Mutational study of a minibinder against a Pseudoalteromonas Rho-binding antiterminator

The starting design was a 93-residue minibinder that laid its second and third helices against a largely helical patch on its target, a Rho-binding antiterminator from Pseudoalteromonas. All structures and outcomes were computed rather than measured, with effects on binding predicted from an assessment of modelled interfaces.

Target sequence: MTYLPIKCGDYDQLELYCMRANKVTITLDTQTLVGVAKTLENIKGEGEFLVLQEPTNKIIKIRLDKIKTISLA

Starting binder sequence: SWLRRIFERSNKRLVAEIIQVAFERGLDEKLKGAIERHVRRRAPPGMVERVRVEIDPRRRELIIFVRSRDPRSGEIRNHRVILRLEGNRLVVN

Backbone model:
């Protein structure tokens, strides 16, 4: 199992994806998601999340420690 | 100061790219949020009370002001760092 560790450089790359509104492919344990990176969000008591907008305009929040890989779609 | 060290220890290429967005599109809420998150993640726990960001496009400078409050003593301090782009390279002052 490979996942994205939360390091300073990883945070910076995530911020860039959001600022540039990049479409990204995200791999979780058992599924792959595609969508536009919108923002990072800290939810008190739950952790830090990537807010992703799917092609259907549905908003998904993904806890950063669940992300295995992320790349430009 | 610890504020200067935060940026001197950062991945300067990525931080420069983040700041380049500011010079291309202006200083919006997404960028202010990204800068504040960058500082808060790396600052001593509980110390950051306020982050304010200013931009000088002519000088290609982004200026970050942080007001800190020691959570135990209540002591207030003000910190400032200037991030300048020289070409695509980040210079921390």
């Amino acid at each position: 199992m490979t996942y994205l560790p939360i390091k300073c450089g990883d945070y910076d790359q995530l911020e860039l994806y959001c600022m540039r509104a990049n479409k990204v492919t995200i791999t979780l344990d058992t599924q792959t998601l595609v969508g536009v990176a919108k923002t990072l969000e800290n939810i008190k008591g739950e952790g830090e999340f990537l807010v992703l907008q799917e092609p259907t305009n549905k908003i998904i929040k993904i806890r950063l420690d669940k992300i295995k890989t992320i790349s430009l779609a | 100061s610890w504020l200067r060290r935060i940026f001197e220890r950062s991945n300067k290429r990525l931080v420069a790219e983040i700041i380049q967005v500011a010079f291309e599109r202006g200083l919006d809420e997404k960028l202010k949020g990204a800068i504040e998150r960058h500082v808060r993640r790396r600052a001593p726990p509980g110390m950051v009370e306020r982050v304010r960001v200013e931009i000088d496009p002519r000088r290609r400078e982004l200026i970050i002001f942080v007001r800190s409050r020691d959570p135990r003593s209540g002591e207030i301090r003000n910190h400032r760092v200037i991030l300048r782009l020289e070409g695509n390279r980040l210079v921390v002052n």

From the binder's second helix, Leu14 and Ile18 rested against the target's Asp12, with Ile18 also reaching Leu16 and Met19, while Glu17 formed a salt bridge with the target's Arg20. The third helix was mostly polar where it met the target. Its Arg37, Arg41 and Arg42 engaged an acidic cluster formed by the target's Asp12, Glu15 and Glu48, and its Lys30 hydrogen-bonded to the target backbone at Cys18 and Lys38. Each trial mutated the binder and was judged against the incumbent, the best design up to that point.

The first trial combined Glu17 to Trp, Ile18 to Leu and Arg42 to Met, and was expected to hurt binding severely. The variant could not be placed on the target with confidence. It had given up the side chains that formed salt bridges with the target's Arg20 and Asp12, and had reshaped a central hydrophobic residue, but the damage could not be assigned to any one mutation.

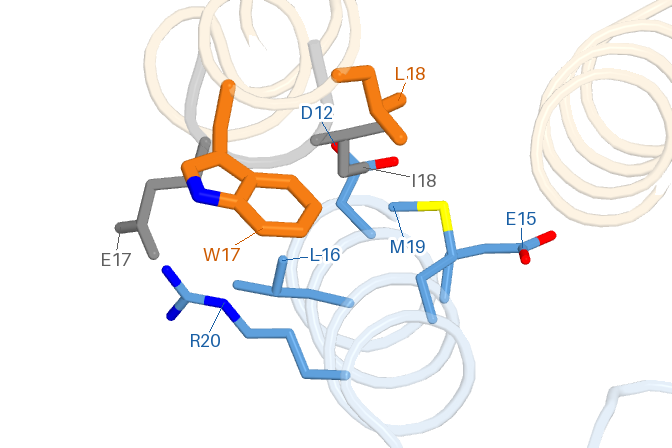
Glu17 to Trp and Ile18 to Leu near the target's Asp12, Leu16, Met19 and Arg20, with old side chains in gray, new ones in orange and target residues in blue. Here and below, any dashes link polar atoms that lie close in one sampled model; the discussion ignores those that don't recur across predictions.

Val21 to Thr, in the second helix, was expected to help, and the variant became the incumbent. Valine had only grazed the target's Met19 and Arg20, and threonine, similar in shape but bearing a hydroxyl, only grazed Met19. Contacts shifted around it: the binder's Asn11 met the target's Asp12 and Leu14 met Glu15, while Ile18 left Asp12 and Leu16. The threonine's own contacts did not explain the gain.

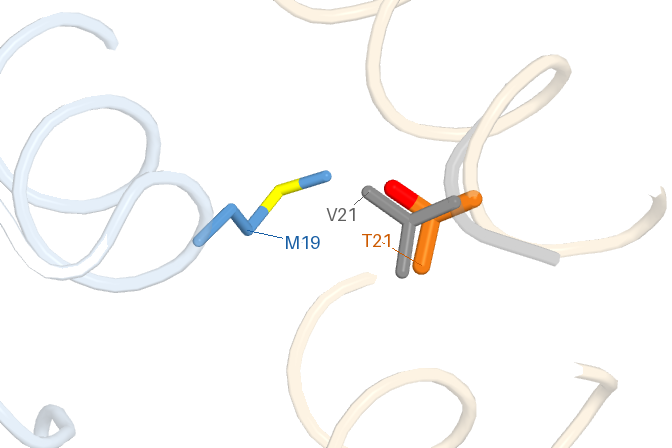
Val21 to Thr beside the target's Met19, with the old binder superimposed on the new pose.

Arg37 to Leu, in the third helix, was expected to hurt. Arginine had formed a salt bridge with the target's Glu15 and had both touched Leu40 and hydrogen-bonded to its backbone. Leucine kept only the nonpolar contact. The binder's His38 and Arg42 picked up interactions with Glu15, but these apparently did not replace a side chain that could link the target's helix and strand.

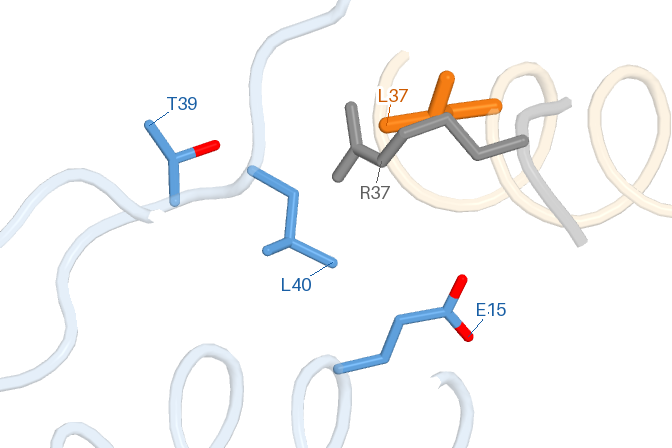
Arg37 to Leu with the target's Glu15, Thr39 and Leu40.

Arg41 to Lys, one turn further along, was also expected to weaken binding. Both side chains lay against the target's Tyr11 and formed a salt bridge with Glu48, so the contacts offered no direct explanation. Arginine's broad, flat end may have suited the surface beside the tyrosine better than lysine's compact amino group.

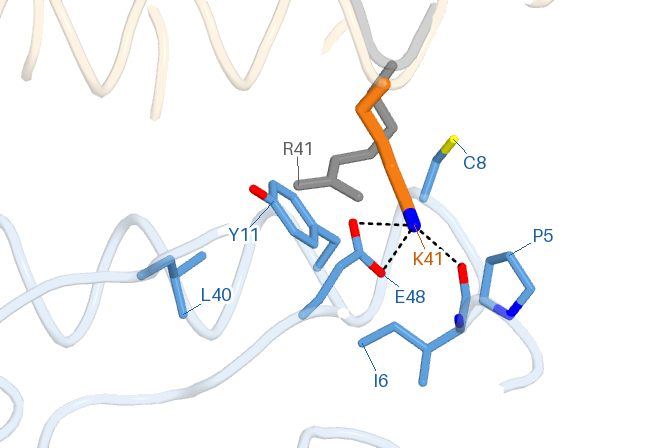
Arg41 to Lys with the target's Cys8, Tyr11, Leu40 and Glu48.

The next trial brought together Arg4 to Lys, Glu17 to Gln and Pro44 to Glu. It was expected to help greatly, and all three mutations were carried forward. Positions 4 and 44, in the first helix and a loop, had no lasting contact with the target before or after. Gln17 stayed against the target's Leu16 and exchanged the salt bridge with Arg20 for a hydrogen bond, while the binder's Ile18 settled against Asp12, Glu15 and Leu16. Better seating of the second helix was a plausible cause, although no single mutation could be credited.

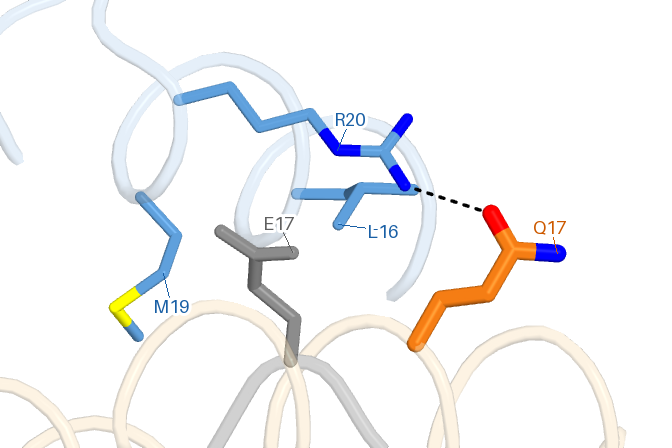
Glu17 to Gln with the target's Leu16, Met19 and Arg20.

For Ile18 to Phe, the expected effect was a large loss. Isoleucine had fitted against the target's Asp12, Glu15 and Leu16, whereas phenylalanine touched Met19 instead, and the binder's Thr21 and Ala22 lost their contacts with that methionine. The ring was probably too bulky for the space between the helices and pushed the binder into a poorer position.

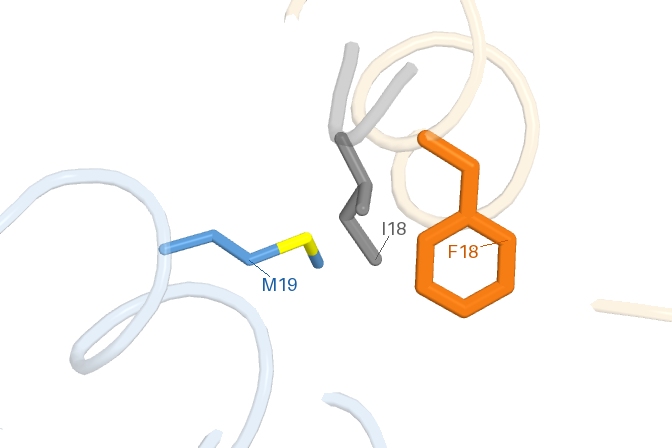
Ile18 to Phe beside the target's Met19, with the old binder superimposed on the new pose.

Leu31 to Val, in the third helix, was expected to hurt badly. Valine actually made firmer contact with the target's Met19, which leucine had only brushed. However, the binder's Ile18 lost the target's Glu15, Thr21 lost Arg20 and Ala22 lost Met19. A shorter side chain, branched close to the backbone and less suited to a helix, may have disturbed how the two binder helices sat together.

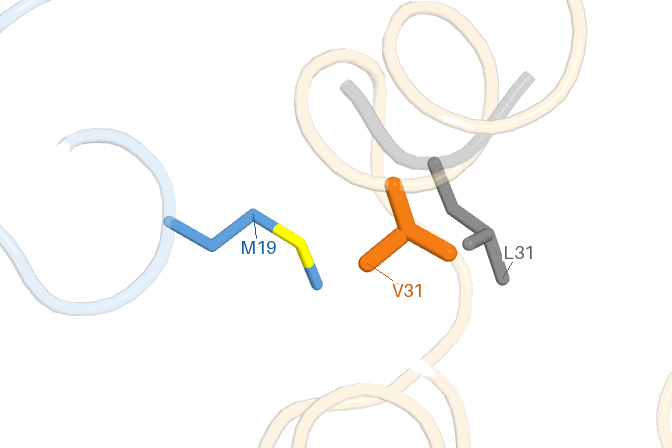
Leu31 to Val beside the target's Met19.

Thr21 to Val, which restored the original residue, was expected to hurt considerably. In this incumbent the threonine lay against the target's Met19 and Arg20 and hydrogen-bonded to the latter. Valine held no stable contact, and the binder's Arg25 moved its backbone hydrogen bond from the target's Arg20 to Met19. Since the two side chains are nearly the same size, the hydroxyl was the likely advantage at this polar edge of the site.

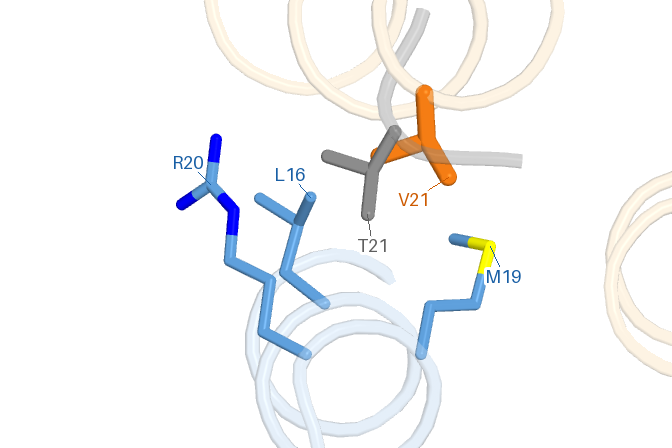
Thr21 to Val with the target's Leu16, Met19 and Arg20.

Arg41 to Lys was then tried on the current incumbent, where it was expected to do substantial harm. Here arginine formed salt bridges with both Glu15 and Glu48 of the target. Lysine kept Glu48 and the contact with Tyr11 but lost Glu15, and the binder's Ile18 slipped from Asp12, Glu15 and Leu16 to Met19. Preserving the charge was evidently not enough, which again suggested that shape mattered.

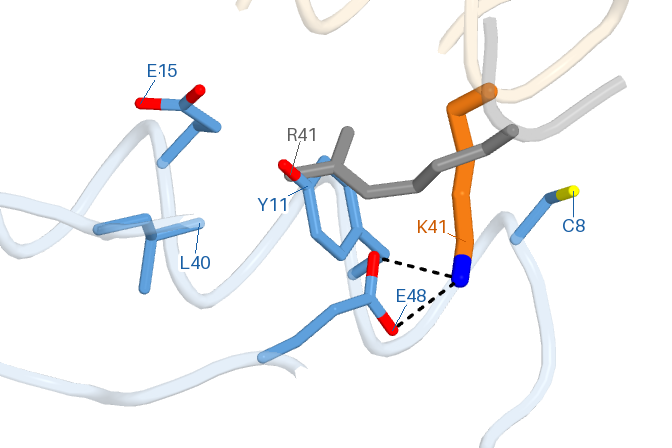
Arg41 to Lys with the target's Tyr11, Glu15 and Glu48.

Together, Leu14 to Thr, Val15 to Arg and Arg41 to Met were expected to hurt severely. No reliable bound arrangement emerged. In the incumbent, Leu14 had leaned on the target's Asp12, Val15 had lain at the margin of the same residue, and Arg41 had engaged Tyr11, Glu15 and Glu48. With both interface helices altered at once, the cause could not be isolated.

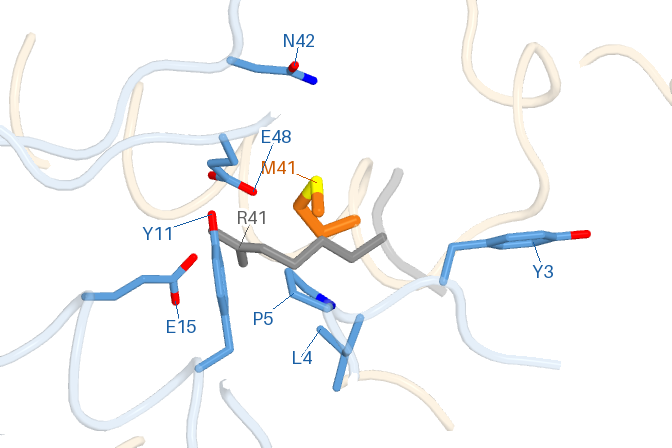
Arg41 to Met with the target's Tyr11, Glu15 and Glu48.

Leu27 to Lys, in the loop between those helices, was expected to help and gave a new incumbent. Leucine had offered only a nonpolar contact with the target's Met19. Lysine preserved that contact and added a hydrogen bond to the methionine's backbone. Met19 lies near the end of a target helix, where backbone carbonyls tend to be free, so a long side chain tipped with a positive donor was a plausible fit.

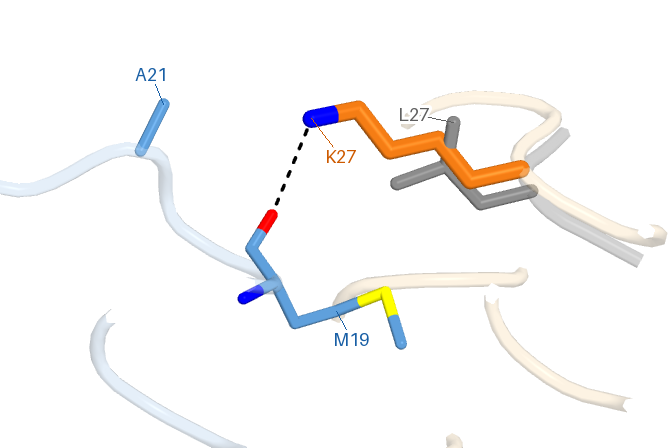
Leu27 to Lys with the target's Met19 and Ala21.

Asp28 to Tyr was expected to make little difference and was not retained. Neither residue, at the start of the third helix, engaged the target. The neighbouring Lys27 lost its nonpolar contact with the target's Met19 at no evident cost, hinting that its hydrogen bond was the more useful interaction.

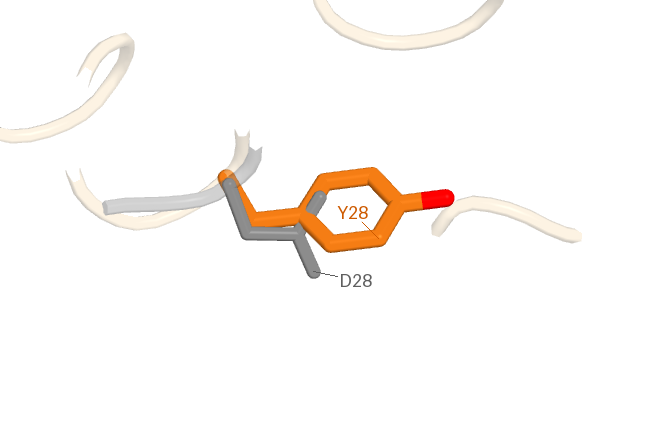
Asp28 to Tyr, with no target residue close enough to be drawn.

Asn88 to Ser left the expected binding essentially unchanged, and the incumbent stood. This exchange of small polar residues fell in a loop that made no steady contact with the target in either form.

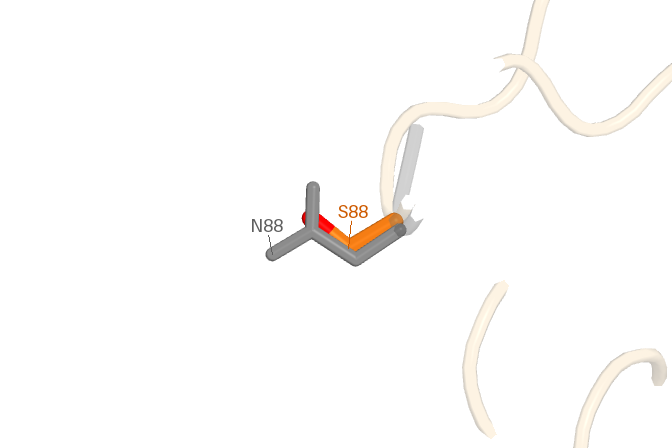
Asn88 to Ser, with no target residue near enough to appear.

Arg37 to Ala was expected to hurt greatly. Alanine's methyl group reached nothing on the target, so the salt bridge with Glu15 and both interactions with Leu40 disappeared. No other contacts changed, which made this the clearest evidence for the value of the arginine itself.

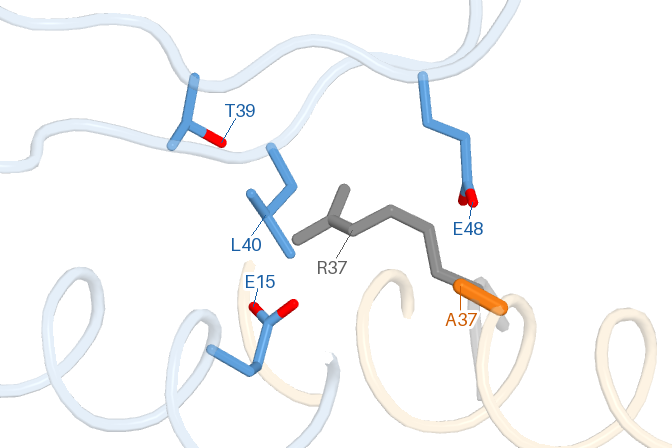
Arg37 to Ala with the target's Glu15, Thr39, Leu40 and Glu48.

Ser73 to Thr was expected neither to help nor to hurt appreciably, and was set aside. It added a methyl group in another loop, where neither side chain engaged the target.

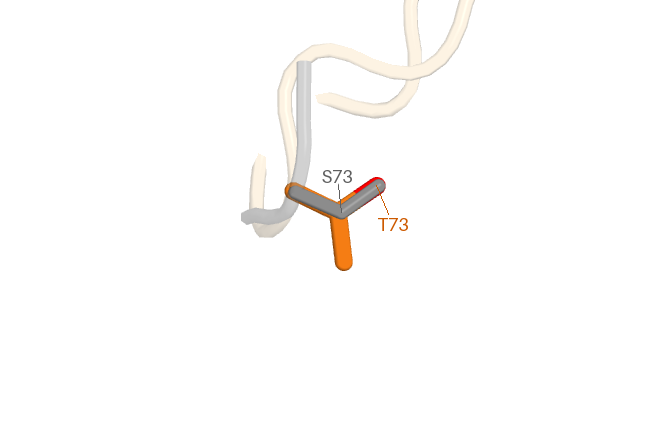
Ser73 to Thr, with no target residue within drawing range.

With Arg25 to Gln, at the end of the second helix, the expected effect was again negligible and the incumbent was kept. Arginine had lain against the target's Arg20 and hydrogen-bonded to its backbone. Glutamine merely skimmed Met19, while the binder's Leu14 gained a contact with the target's Gln13. The arginine's interactions therefore seemed dispensable, perhaps because they lay at the exposed rim.

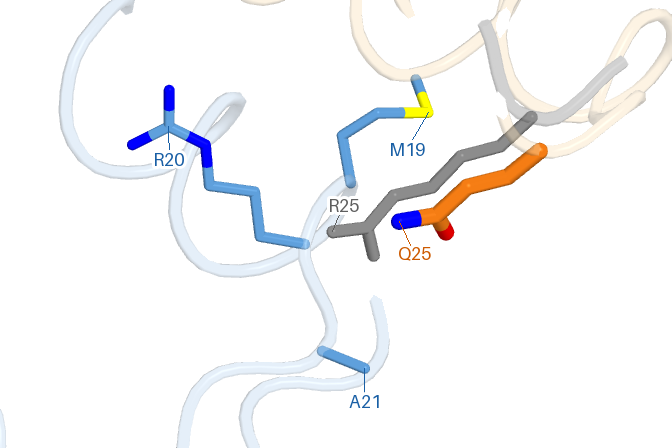
Arg25 to Gln with the target's Met19, Arg20 and Ala21.

Arg37 to Trp was expected to hurt markedly. Tryptophan touched the target's Asn42 in place of Glu15 and Leu40. The binder's Arg41 also lost its salt bridge with Glu15, although Ala34 came into contact with that residue. Small, aliphatic and aromatic replacements had now all fared worse, suggesting that position 37 needed arginine's combination of reach, charge and hydrogen bonding.

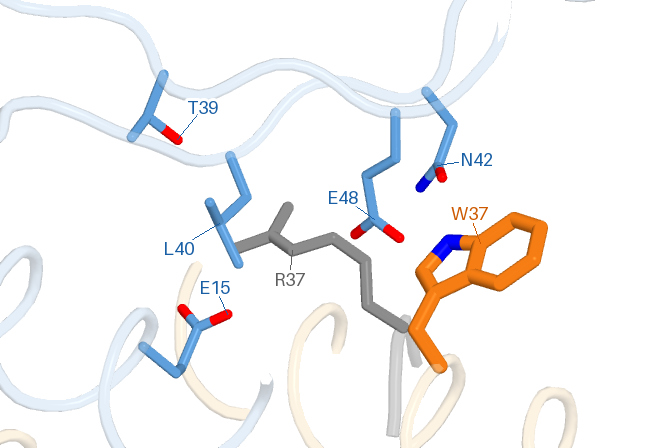
Arg37 to Trp with the target's Glu15, Leu40 and Asn42.

The combination of Arg25 to Glu, Arg50 to Glu and Ile63 to Ala was expected to have little net effect and was not adopted. Like glutamine before it, Glu25 gave up the target's Arg20 and only brushed Met19. Positions 50 and 63, in the binder's first and second strands, stayed out of contact. Even charge reversal at position 25 thus appeared tolerable, at least in this combination.

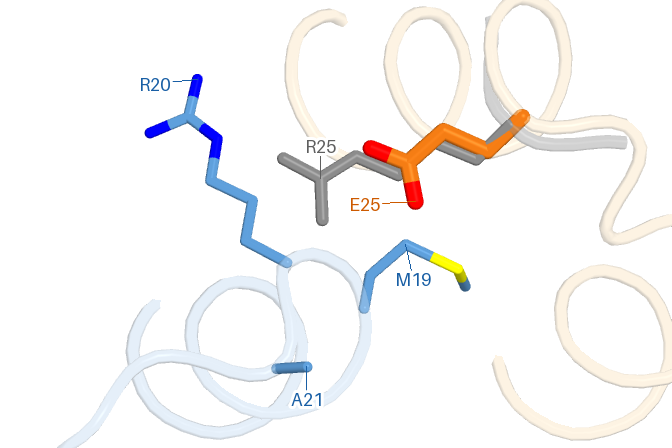
Arg25 to Glu with the target's Met19, Arg20 and Ala21.

Arg41 to Tyr was expected to leave binding about where it was, so arginine remained. Tyrosine lost the salt bridges with the target's Glu15 and Glu48, but lay against Cys8, Tyr11 and Glu48 and hydrogen-bonded to the backbone of Ile6. A few contacts elsewhere were lost, including the hydrogen bond from the binder's Arg42 to the target's Cys8. Set beside the lysine results, this suggested that a long, flat side chain able to hydrogen-bond mattered more here than positive charge.

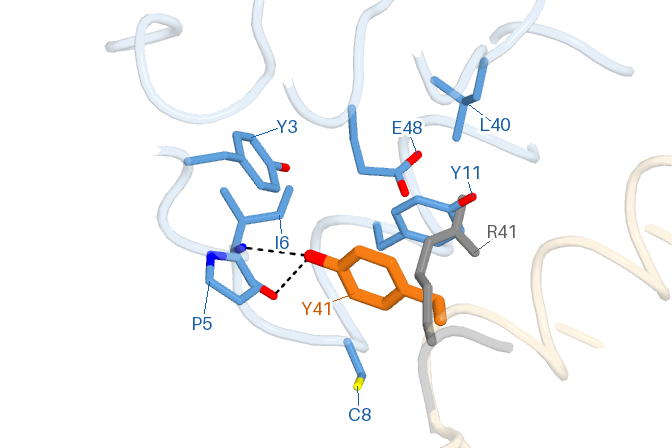
Arg41 to Tyr with the target's Ile6, Cys8, Tyr11 and Glu48.

The best design overall was the one produced by Leu27 to Lys, which also carried Val21 to Thr, Arg4 to Lys, Glu17 to Gln and Pro44 to Glu. Its interface was modelled with confidence, and it was predicted to bind far better than the starting design.

Final binder sequence: SWLKRIFERSNKRLVAQIIQTAFERGKDEKLKGAIERHVRRRAEPGMVERVRVEIDPRRRELIIFVRSRDPRSGEIRNHRVILRLEGNRLVVN

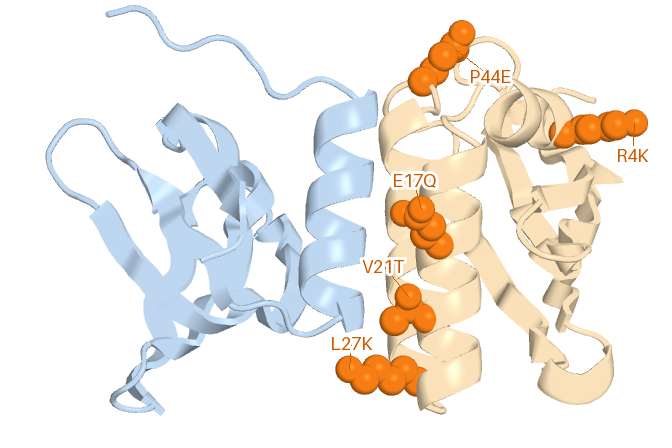
The final complex, with the target in pale blue, the binder in pale orange and the side chains that differ from the start as orange spheres.

Against this target, the predictions favored a binder with a basic third helix facing the target's Asp12, Glu15 and Glu48. Arginine was preferred at binder position 37, where it joined the target's Glu15 to Leu40. Position 41 took arginine or tyrosine beside the target's Tyr11. The binder's Lys30, His38 and Arg42 supplied further polar contacts, although none was tested alone.

Along the target's helix from Asp12 to Arg20, the predictions favored a close fit, with isoleucine at binder position 18, leucine at 31, a hydroxyl-bearing threonine at 21, and lysine at 27 to reach the backbone of the target's Met19. Leu14 and Gln17 also belonged to this surface, but their separate contributions were unresolved. Position 25 was tolerant, and mutations away from the interface at 28, 73 and 88 offered no predicted gain. The changes to avoid were an aromatic ring at 18, valine at 21 or 31, nonpolar side chains at 37, and lysine as a substitute for arginine at 41.